Biochemist: Which surface of this Paenibacillaceae phage portal protein does the 79-residue minibinder cover?

The target is MANKDRDVKLTLEALIAKKADKEAARNRSEDMYIESLDGSITVTAPNRSIFYKAVDMAEDTLESQVYSNMFLVYNAVSLFRNQELLEAYEVVDNVEIVDRLLTVAEIKEVANKVMVLGGFSKPEEVQEEIKN

The starting binder is SKPLVEEFQKKLNEFLAAKAKLKREMAKAGVDPEKLGSADDVFNESMKNPYLAKLLDEAIVAFAKLASAAADVLSDLDQ

Backbone model:
């Protein structure tokens, strides 16, 4: 029982005003520091169908796995989809901007963040062992 | 190195199994990617079925574990 707001009647105006808050809660974003770029990028959960597409395109080769992770990151980072940036790097396949800007380890870390922001179970929650 | 490649292969097999199970159960539930025509439509139809939603989550988790193993192999090759 909320102790201070239980007597406040909701108005149409109040519900309309909450629309932006409700949409922000569904459109999860987080900033990540990227060491190789010495700066932070904003990572935003893409449409959840993008996750299905990433799974669907990932085949039985290392190359397809790497490409699928790059695809996920590309769709999650609006800065990487900026047309001026893509033209400056002269990419033929726009997804390749991800490999041009990030290291393999950074791609993995951003992709993991994207999955968490998308509401999927975090794959590393049970791996706390310190290896010698 | 051989241990990293073996771990990658293990995670790849686990991912492929999860993906195959998802696709098989989609077919049983009547979700046909060829008829639906888009990834958005396939996803939306699959999410109507809680079991398919669970299988997709499991495939995504397996995909993420595989991504970590793949990154380890690639970093080792760059030495």
């Amino acid at each position: 029982m909320a102790n201070k707001d239980r007597d406040v009647k909701l108005t149409l105006e109040a519900l309309i005003a909450k629309k932006a808050d409700k949409e922000a809660a569904r459109n999860r974003s987080e900033d990540m520091y990227i060491e190789s770029l010495d700066g932070s990028i904003t990572v935003t959960a893409p449409n959840r169908s993008i996750f299905y597409k990433a799974v669907d395109m990932a085949e039985d080769t290392l190359e397809s796995q790497v490409y699928s992770n790059m695809f996920l990151v590309y769709n999650a980072v609006s800065l990487f989809r900026n047309q001026e940036l893509l033209e400056a790097y002269e990419v033929v396949d726009n997804v390749e901007i991800v490999d041009r800007l990030l290291t393999v380890a950074e791609i993995k870390e951003v992709a993991n963040k994207v999955m968490v922001l998308g509401g999927f179970s975090k794959p590393e929650e049970v791996q706390e062992e310190i290896k010698n | 190195s051989k241990p990293l490649v073996e771990e990658f292969q293990k995670k790849l097999n686990e991912f492929l199994a999860a993906k195959a199970k998802l696709k098989r159960e989609m077919a049983k539930a009547g979700v046909d990617p060829e008829k639906l025509g888009s990834a958005d439509d396939v996803f939306n139809e699959s999410m109507k079925n809680p079991y398919l939603a669970k299988l997709l989550d499991e495939a995504i988790v397996a995909f993420a574990k595989l991504a970590s193993a793949a990154a380890d192999v690639l970093s080792d090759l760059d030495q």

Structural biologist: A mostly helical patch with adjoining loops, mixing nonpolar and charged side chains. All three binder helices contribute. Every structure and binding outcome here is computed, not measured.

Biochemist: What does A64->G/S75->E do in binder helix 3?

Structural biologist: It is predicted to improve binding, and this candidate becomes the parent sequence. Glycine gives up most of alanine's contact with target M115 and P123, while glutamate reaches target V104 and A105. Binder D40 also gains a salt bridge to target K53. Neither edit can be credited alone.

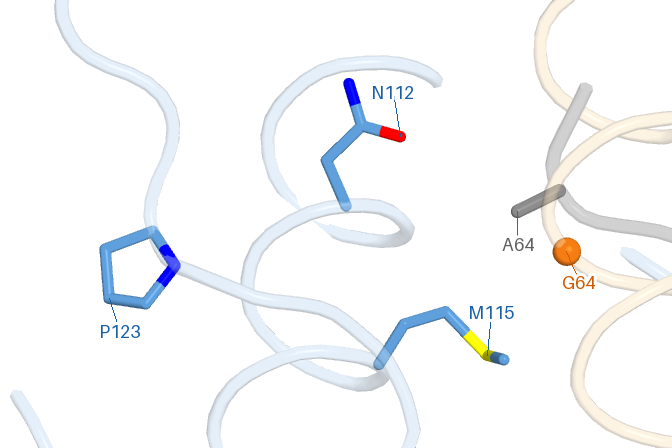
A64->G near target N112, M115 and P123, with the old side chain gray, the new orange and target residues blue. Each close-up shows one of several predicted models, with close polar atoms joined by dashes; some don't hold up in repeat predictions, and the text doesn't count them.

Biochemist: And K19->E/F63->R, in helices 1 and 3?

Structural biologist: That is predicted to impair binding severely, leaving no reliable pose. In the parent sequence, K19 hydrogen-bonds to the target backbone at V55, D56 and A58, and F63 nestles among target A54, V55, A58 and S68. Reversing one charge and introducing another plausibly disrupts both sites.

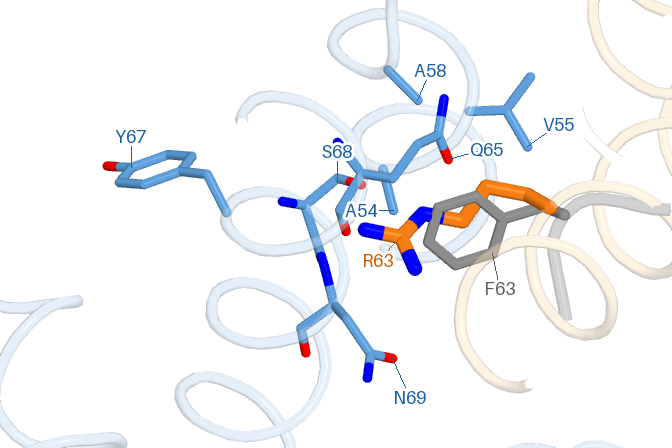
F63->R laid onto the earlier pose, with target A54, V55, A58 and S68.

Biochemist: What about D40->E in helix 2?

Structural biologist: Predicted binding is essentially unchanged, so D40 stays. The longer acid loses the salt bridge to target K53 and only grazes S49, suggesting that bridge contributes little.

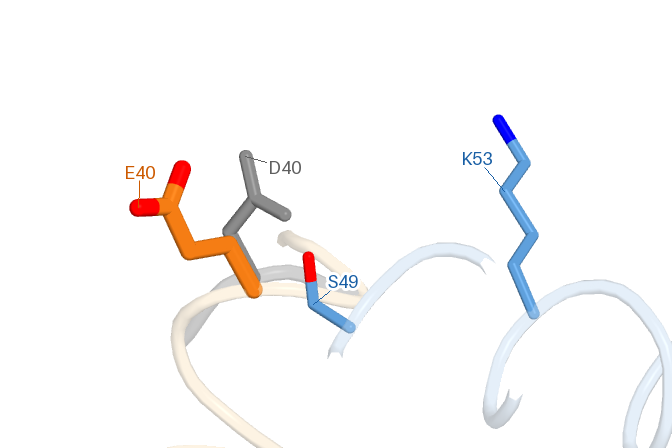
D40->E beside target S49 and K53.

Biochemist: How does K19->E fare alone?

Structural biologist: It is predicted to impair binding greatly. The hydrogen bonds to target V55, D56 and A58 disappear. Lysine can donate to backbone carbonyls, whereas glutamate cannot and is probably repelled by this acidic stretch.

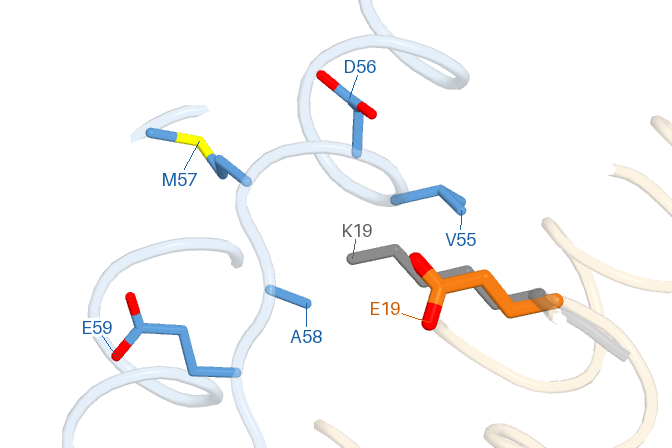
K19->E beside target V55, D56, A58 and E59.

Biochemist: Take F15->D/V42->W, in helices 1 and 2.

Structural biologist: This candidate is predicted to impair binding sharply. Aspartate loses the ring's contacts with target V55 and A58, while tryptophan meets target Y52 as valine does. Binder K19 also loses hold of target D56. Lost nonpolar packing is a likely cause, though tryptophan's bulk may contribute.

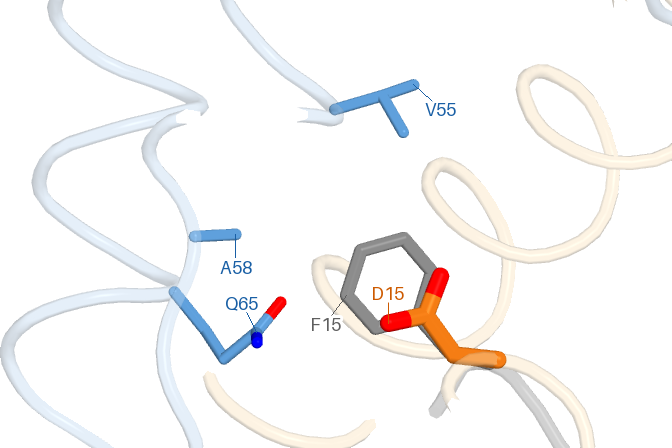
F15->D with target V55, A58 and Q65.

Biochemist: What happens with A39->F/A59->K, in helices 2 and 3?

Structural biologist: The pair is predicted to impair binding heavily. Phenylalanine extends from target K53 to Y52 and D56, and lysine presses against target V55. Meanwhile, binder K19 loses its hydrogen bonds to target V55 and D56, so the added bulk may displace a more valuable interaction.

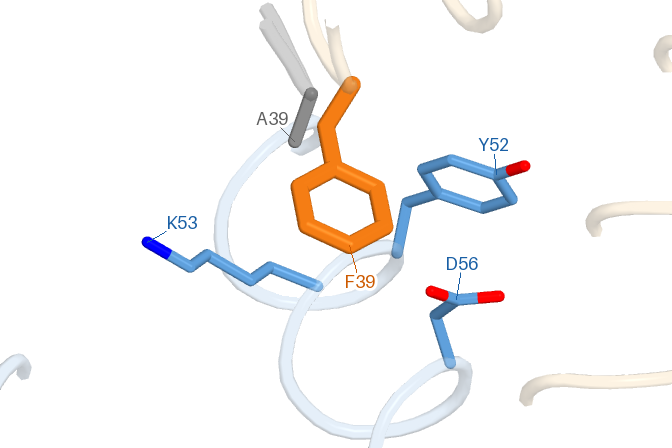
A39->F with target Y52, K53 and D56.

Biochemist: And L66->T in helix 3?

Structural biologist: This edit is predicted to improve binding and joins the parent sequence. Threonine retains leucine's contact with target Q65, which now also meets binder F8, L12 and F15. The smaller, polar side chain may let helix 1 close around that glutamine.

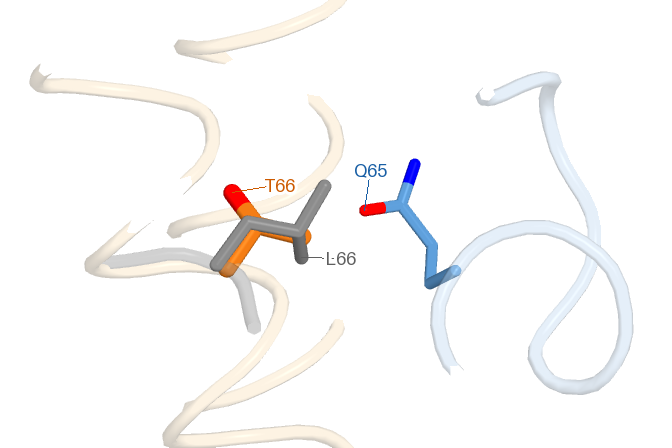
L66->T beside target Q65.

Biochemist: What of S68->L/A70->W on the same helix?

Structural biologist: Together they are predicted to impair binding. Both replace glancing contacts with fuller ones: leucine against target K108 and N112, tryptophan against target L62, Q65, V66 and N69. However, binder F15 loses target Q65 and binder A67 loses target N69, which may reflect crowding.

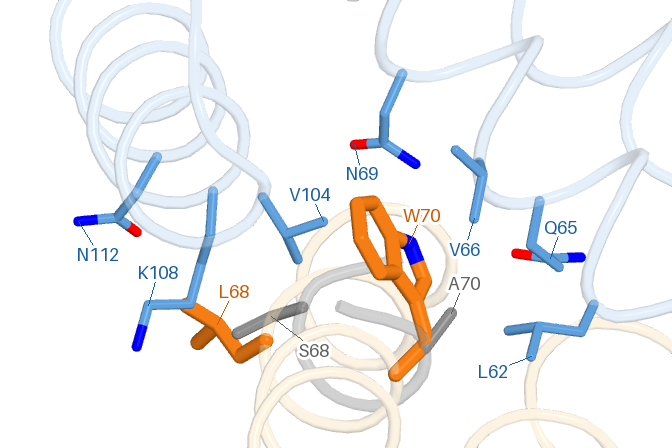
S68->L/A70->W with target L62, Q65, V66, N69, K108 and N112.

Biochemist: How about L12->Y/L22->V in helix 1?

Structural biologist: That candidate is predicted to impair binding. Tyrosine keeps target D60 but trades Q65 for E59, and valine loses a faint contact with target Y52. Binder K19 also drops its hydrogen bond to target D56, perhaps because the helix sits differently against the loop.

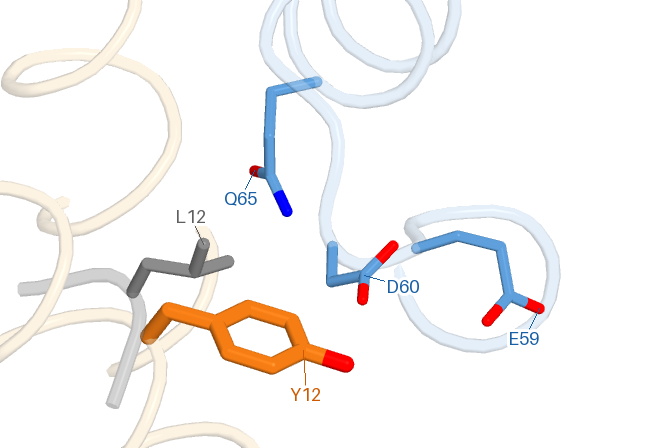
L12->Y near target E59, D60 and Q65.

Biochemist: What does A70->L do?

Structural biologist: It leaves predicted binding about level. Leucine meets target Q65 more fully than alanine, but binder F8 and F15 lose that same residue, so gains and losses may cancel.

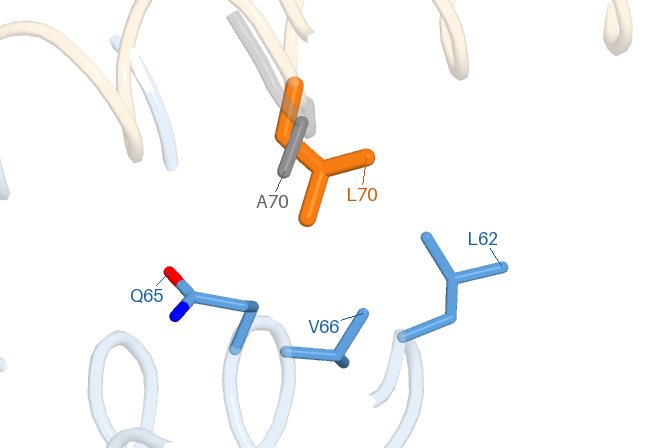
A70->L near target L62, Q65 and V66.

Biochemist: And L12->K?

Structural biologist: No clear change in binding is predicted. Lysine forms a salt bridge with target D60 while giving up leucine's contact with Q65. Charged groups must shed water to pair, which could offset the benefit.

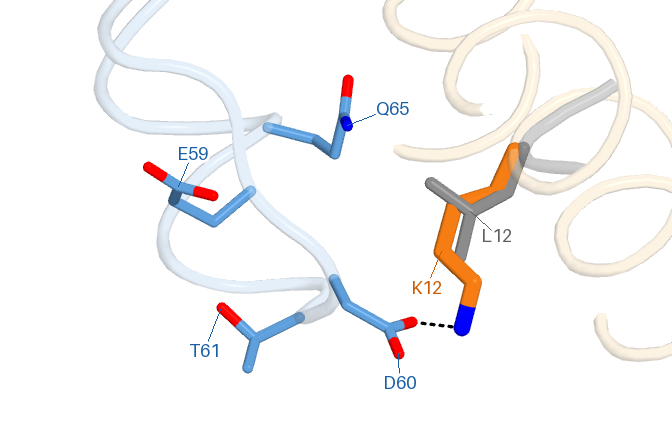
L12->K with target E59, D60, T61 and Q65.

Biochemist: What about F43->L in helix 2?

Structural biologist: Binding is expected to stay much the same. Leucine rests against target R48 and S49 just as phenylalanine does, so the ring appears dispensable.

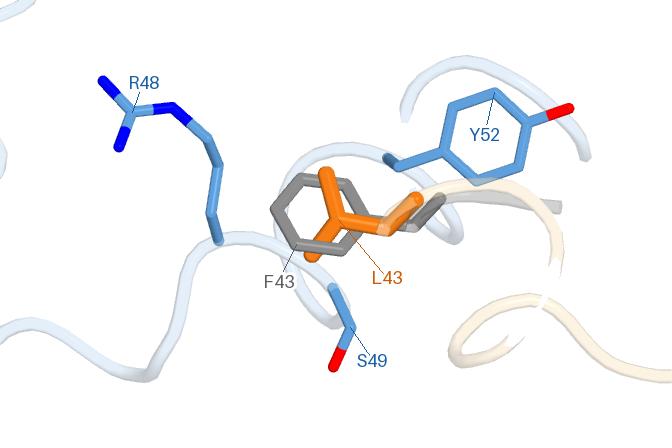
F43->L beside target R48, S49 and Y52.

Biochemist: Consider F8->S/L16->H in helix 1.

Structural biologist: These edits are predicted to impair binding. Serine loses target Q65 and scarcely reaches L62, while histidine keeps little of leucine's contact with target D60. Thinner packing along this helix is a reasonable explanation, but either edit could be responsible.

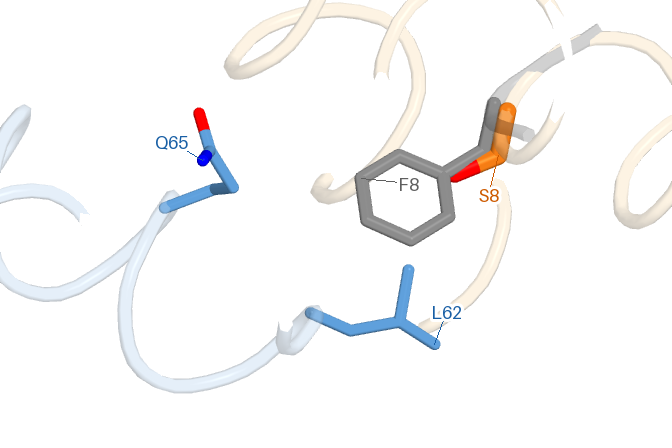
F8->S near target L62 and Q65.

Biochemist: And F15->L/D72->T, in helices 1 and 3?

Structural biologist: Predicted binding holds roughly steady. Leucine loses target V55 and only brushes A58 and Q65. Threonine replaces the salt bridge to target K108 with a hydrogen bond. Position 15 may tolerate a smaller nonpolar residue better than aspartate, although the accompanying edits cloud that comparison.

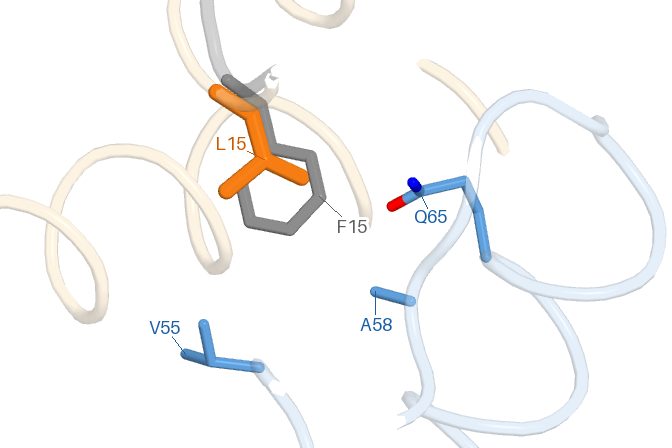
F15->L with target V55, A58 and Q65.

Biochemist: How does F43->Y compare?

Structural biologist: It makes little difference to predicted binding. Tyrosine preserves the contacts with target R48 and S49, and its hydroxyl finds no evident partner.

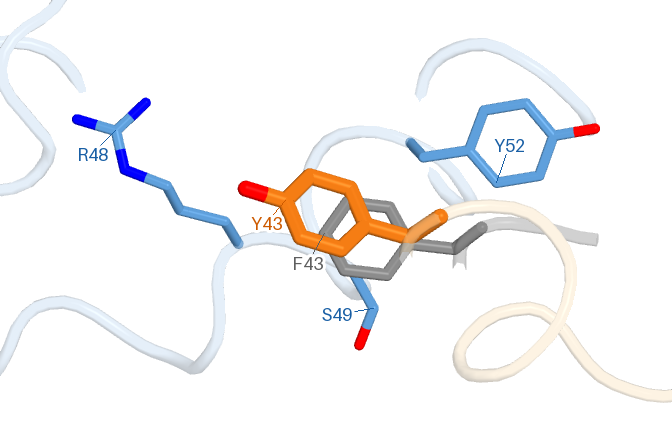
F43->Y beside target R48, S49 and Y52.

Biochemist: And an acid there, F43->E?

Structural biologist: Again, predicted binding hardly moves. Glutamate exchanges packing against target R48 and S49 for a hydrogen bond to Y52, and nearby contacts rearrange. This position seems to accept quite different chemistries.

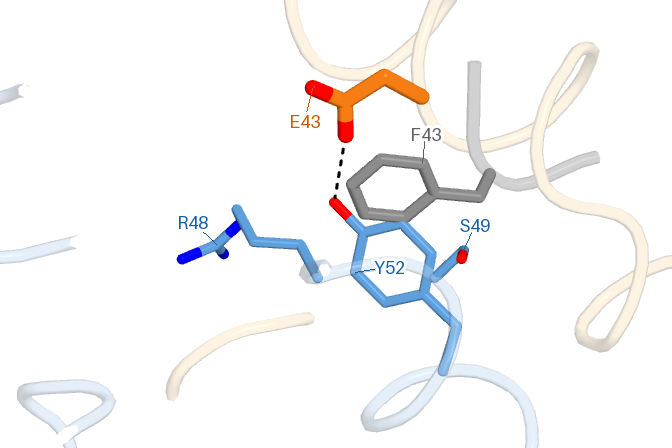
F43->E near target R48, S49 and Y52.

Biochemist: What about D57->Y/L74->Y in helix 3?

Structural biologist: The pair is predicted to be about neutral for binding. Binder Y57 keeps target F120 but loses aspartate's salt bridge to R48, while binder Y74 adds target L62 to V66 and V104. These effects may balance. The parent sequence still carries only A64->G/L66->T/S75->E.

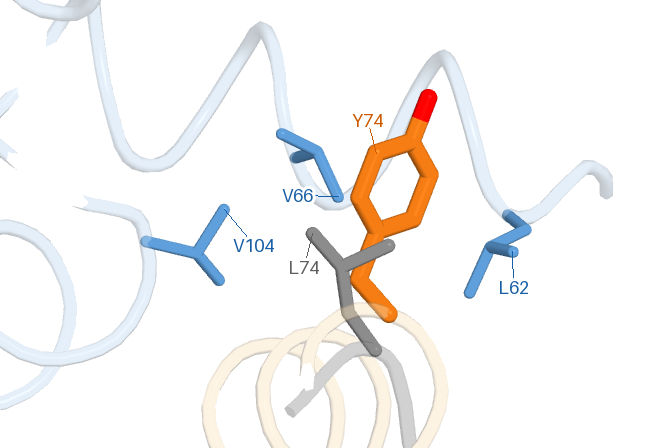
L74->Y with target L62, V66 and V104.

Biochemist: What does S46->I do in helix 2?

Structural biologist: It is predicted to improve binding and is carried forward. Serine has no consistent target contact, whereas isoleucine lies against target Y52. Covering more of that ring probably outweighs the lost hydrogen bond between binder D40 and target S49.

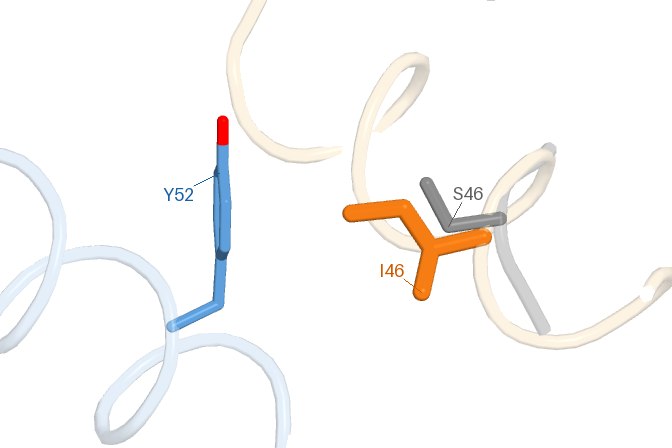
S46->I beside target Y52, with the old binder laid onto the new pose.

Biochemist: And A39->P?

Structural biologist: Predicted binding is comparable, so alanine stays. Proline keeps the contact with target K53, and its compact ring presumably fits without crowding.

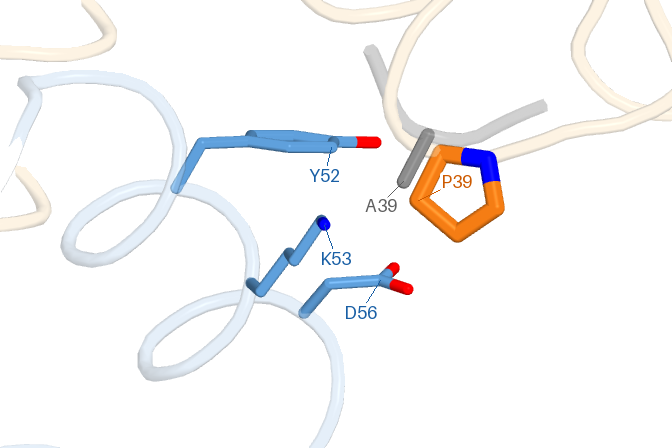
A39->P near target Y52, K53 and D56.

Biochemist: Which candidate ranks highest overall?

Structural biologist: The one carrying S46->I/A64->G/L66->T/S75->E. This combination is predicted to improve binding greatly over the start, with a confidently modelled interface.

Its sequence is SKPLVEEFQKKLNEFLAAKAKLKREMAKAGVDPEKLGSADDVFNEIMKNPYLAKLLDEAIVAFGKTASAAADVLEDLDQ

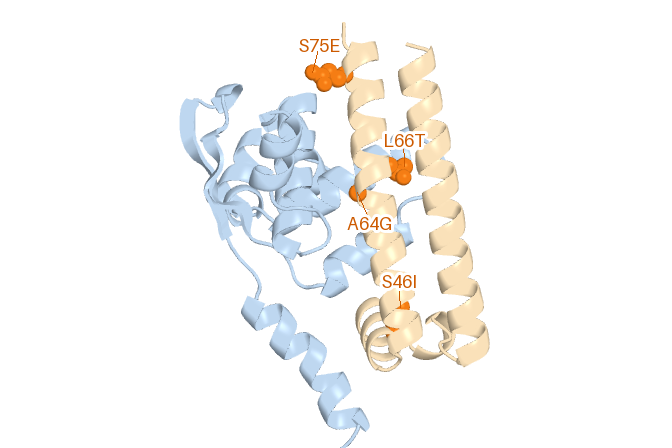
The whole final complex, with the target pale blue, the binder pale orange and side chains that differ from the start as orange spheres.

Biochemist: So what does this target want from a binder?

Structural biologist: The predictions most clearly favor lysine at binder position 19, donating hydrogen bonds to the target backbone at V55, D56 and A58. Nearby, they favor keeping nonpolar binder residues F8, F15, L16 and F63, though that evidence comes from paired edits. Threonine at 66 suits target Q65, and isoleucine at 46 joins binder V42, F43 and L56 around target Y52. Binder G64 and E75 are supported only as a pair.

Binder position 43 is permissive, and making or losing individual salt bridges seems to matter little. The predictions disfavor an acid at 19, and candidates that put charge at 15 or 63 or add bulk at 39 and 59 or at 68 and 70. They favor added contact that leaves helix 1 seated against the target.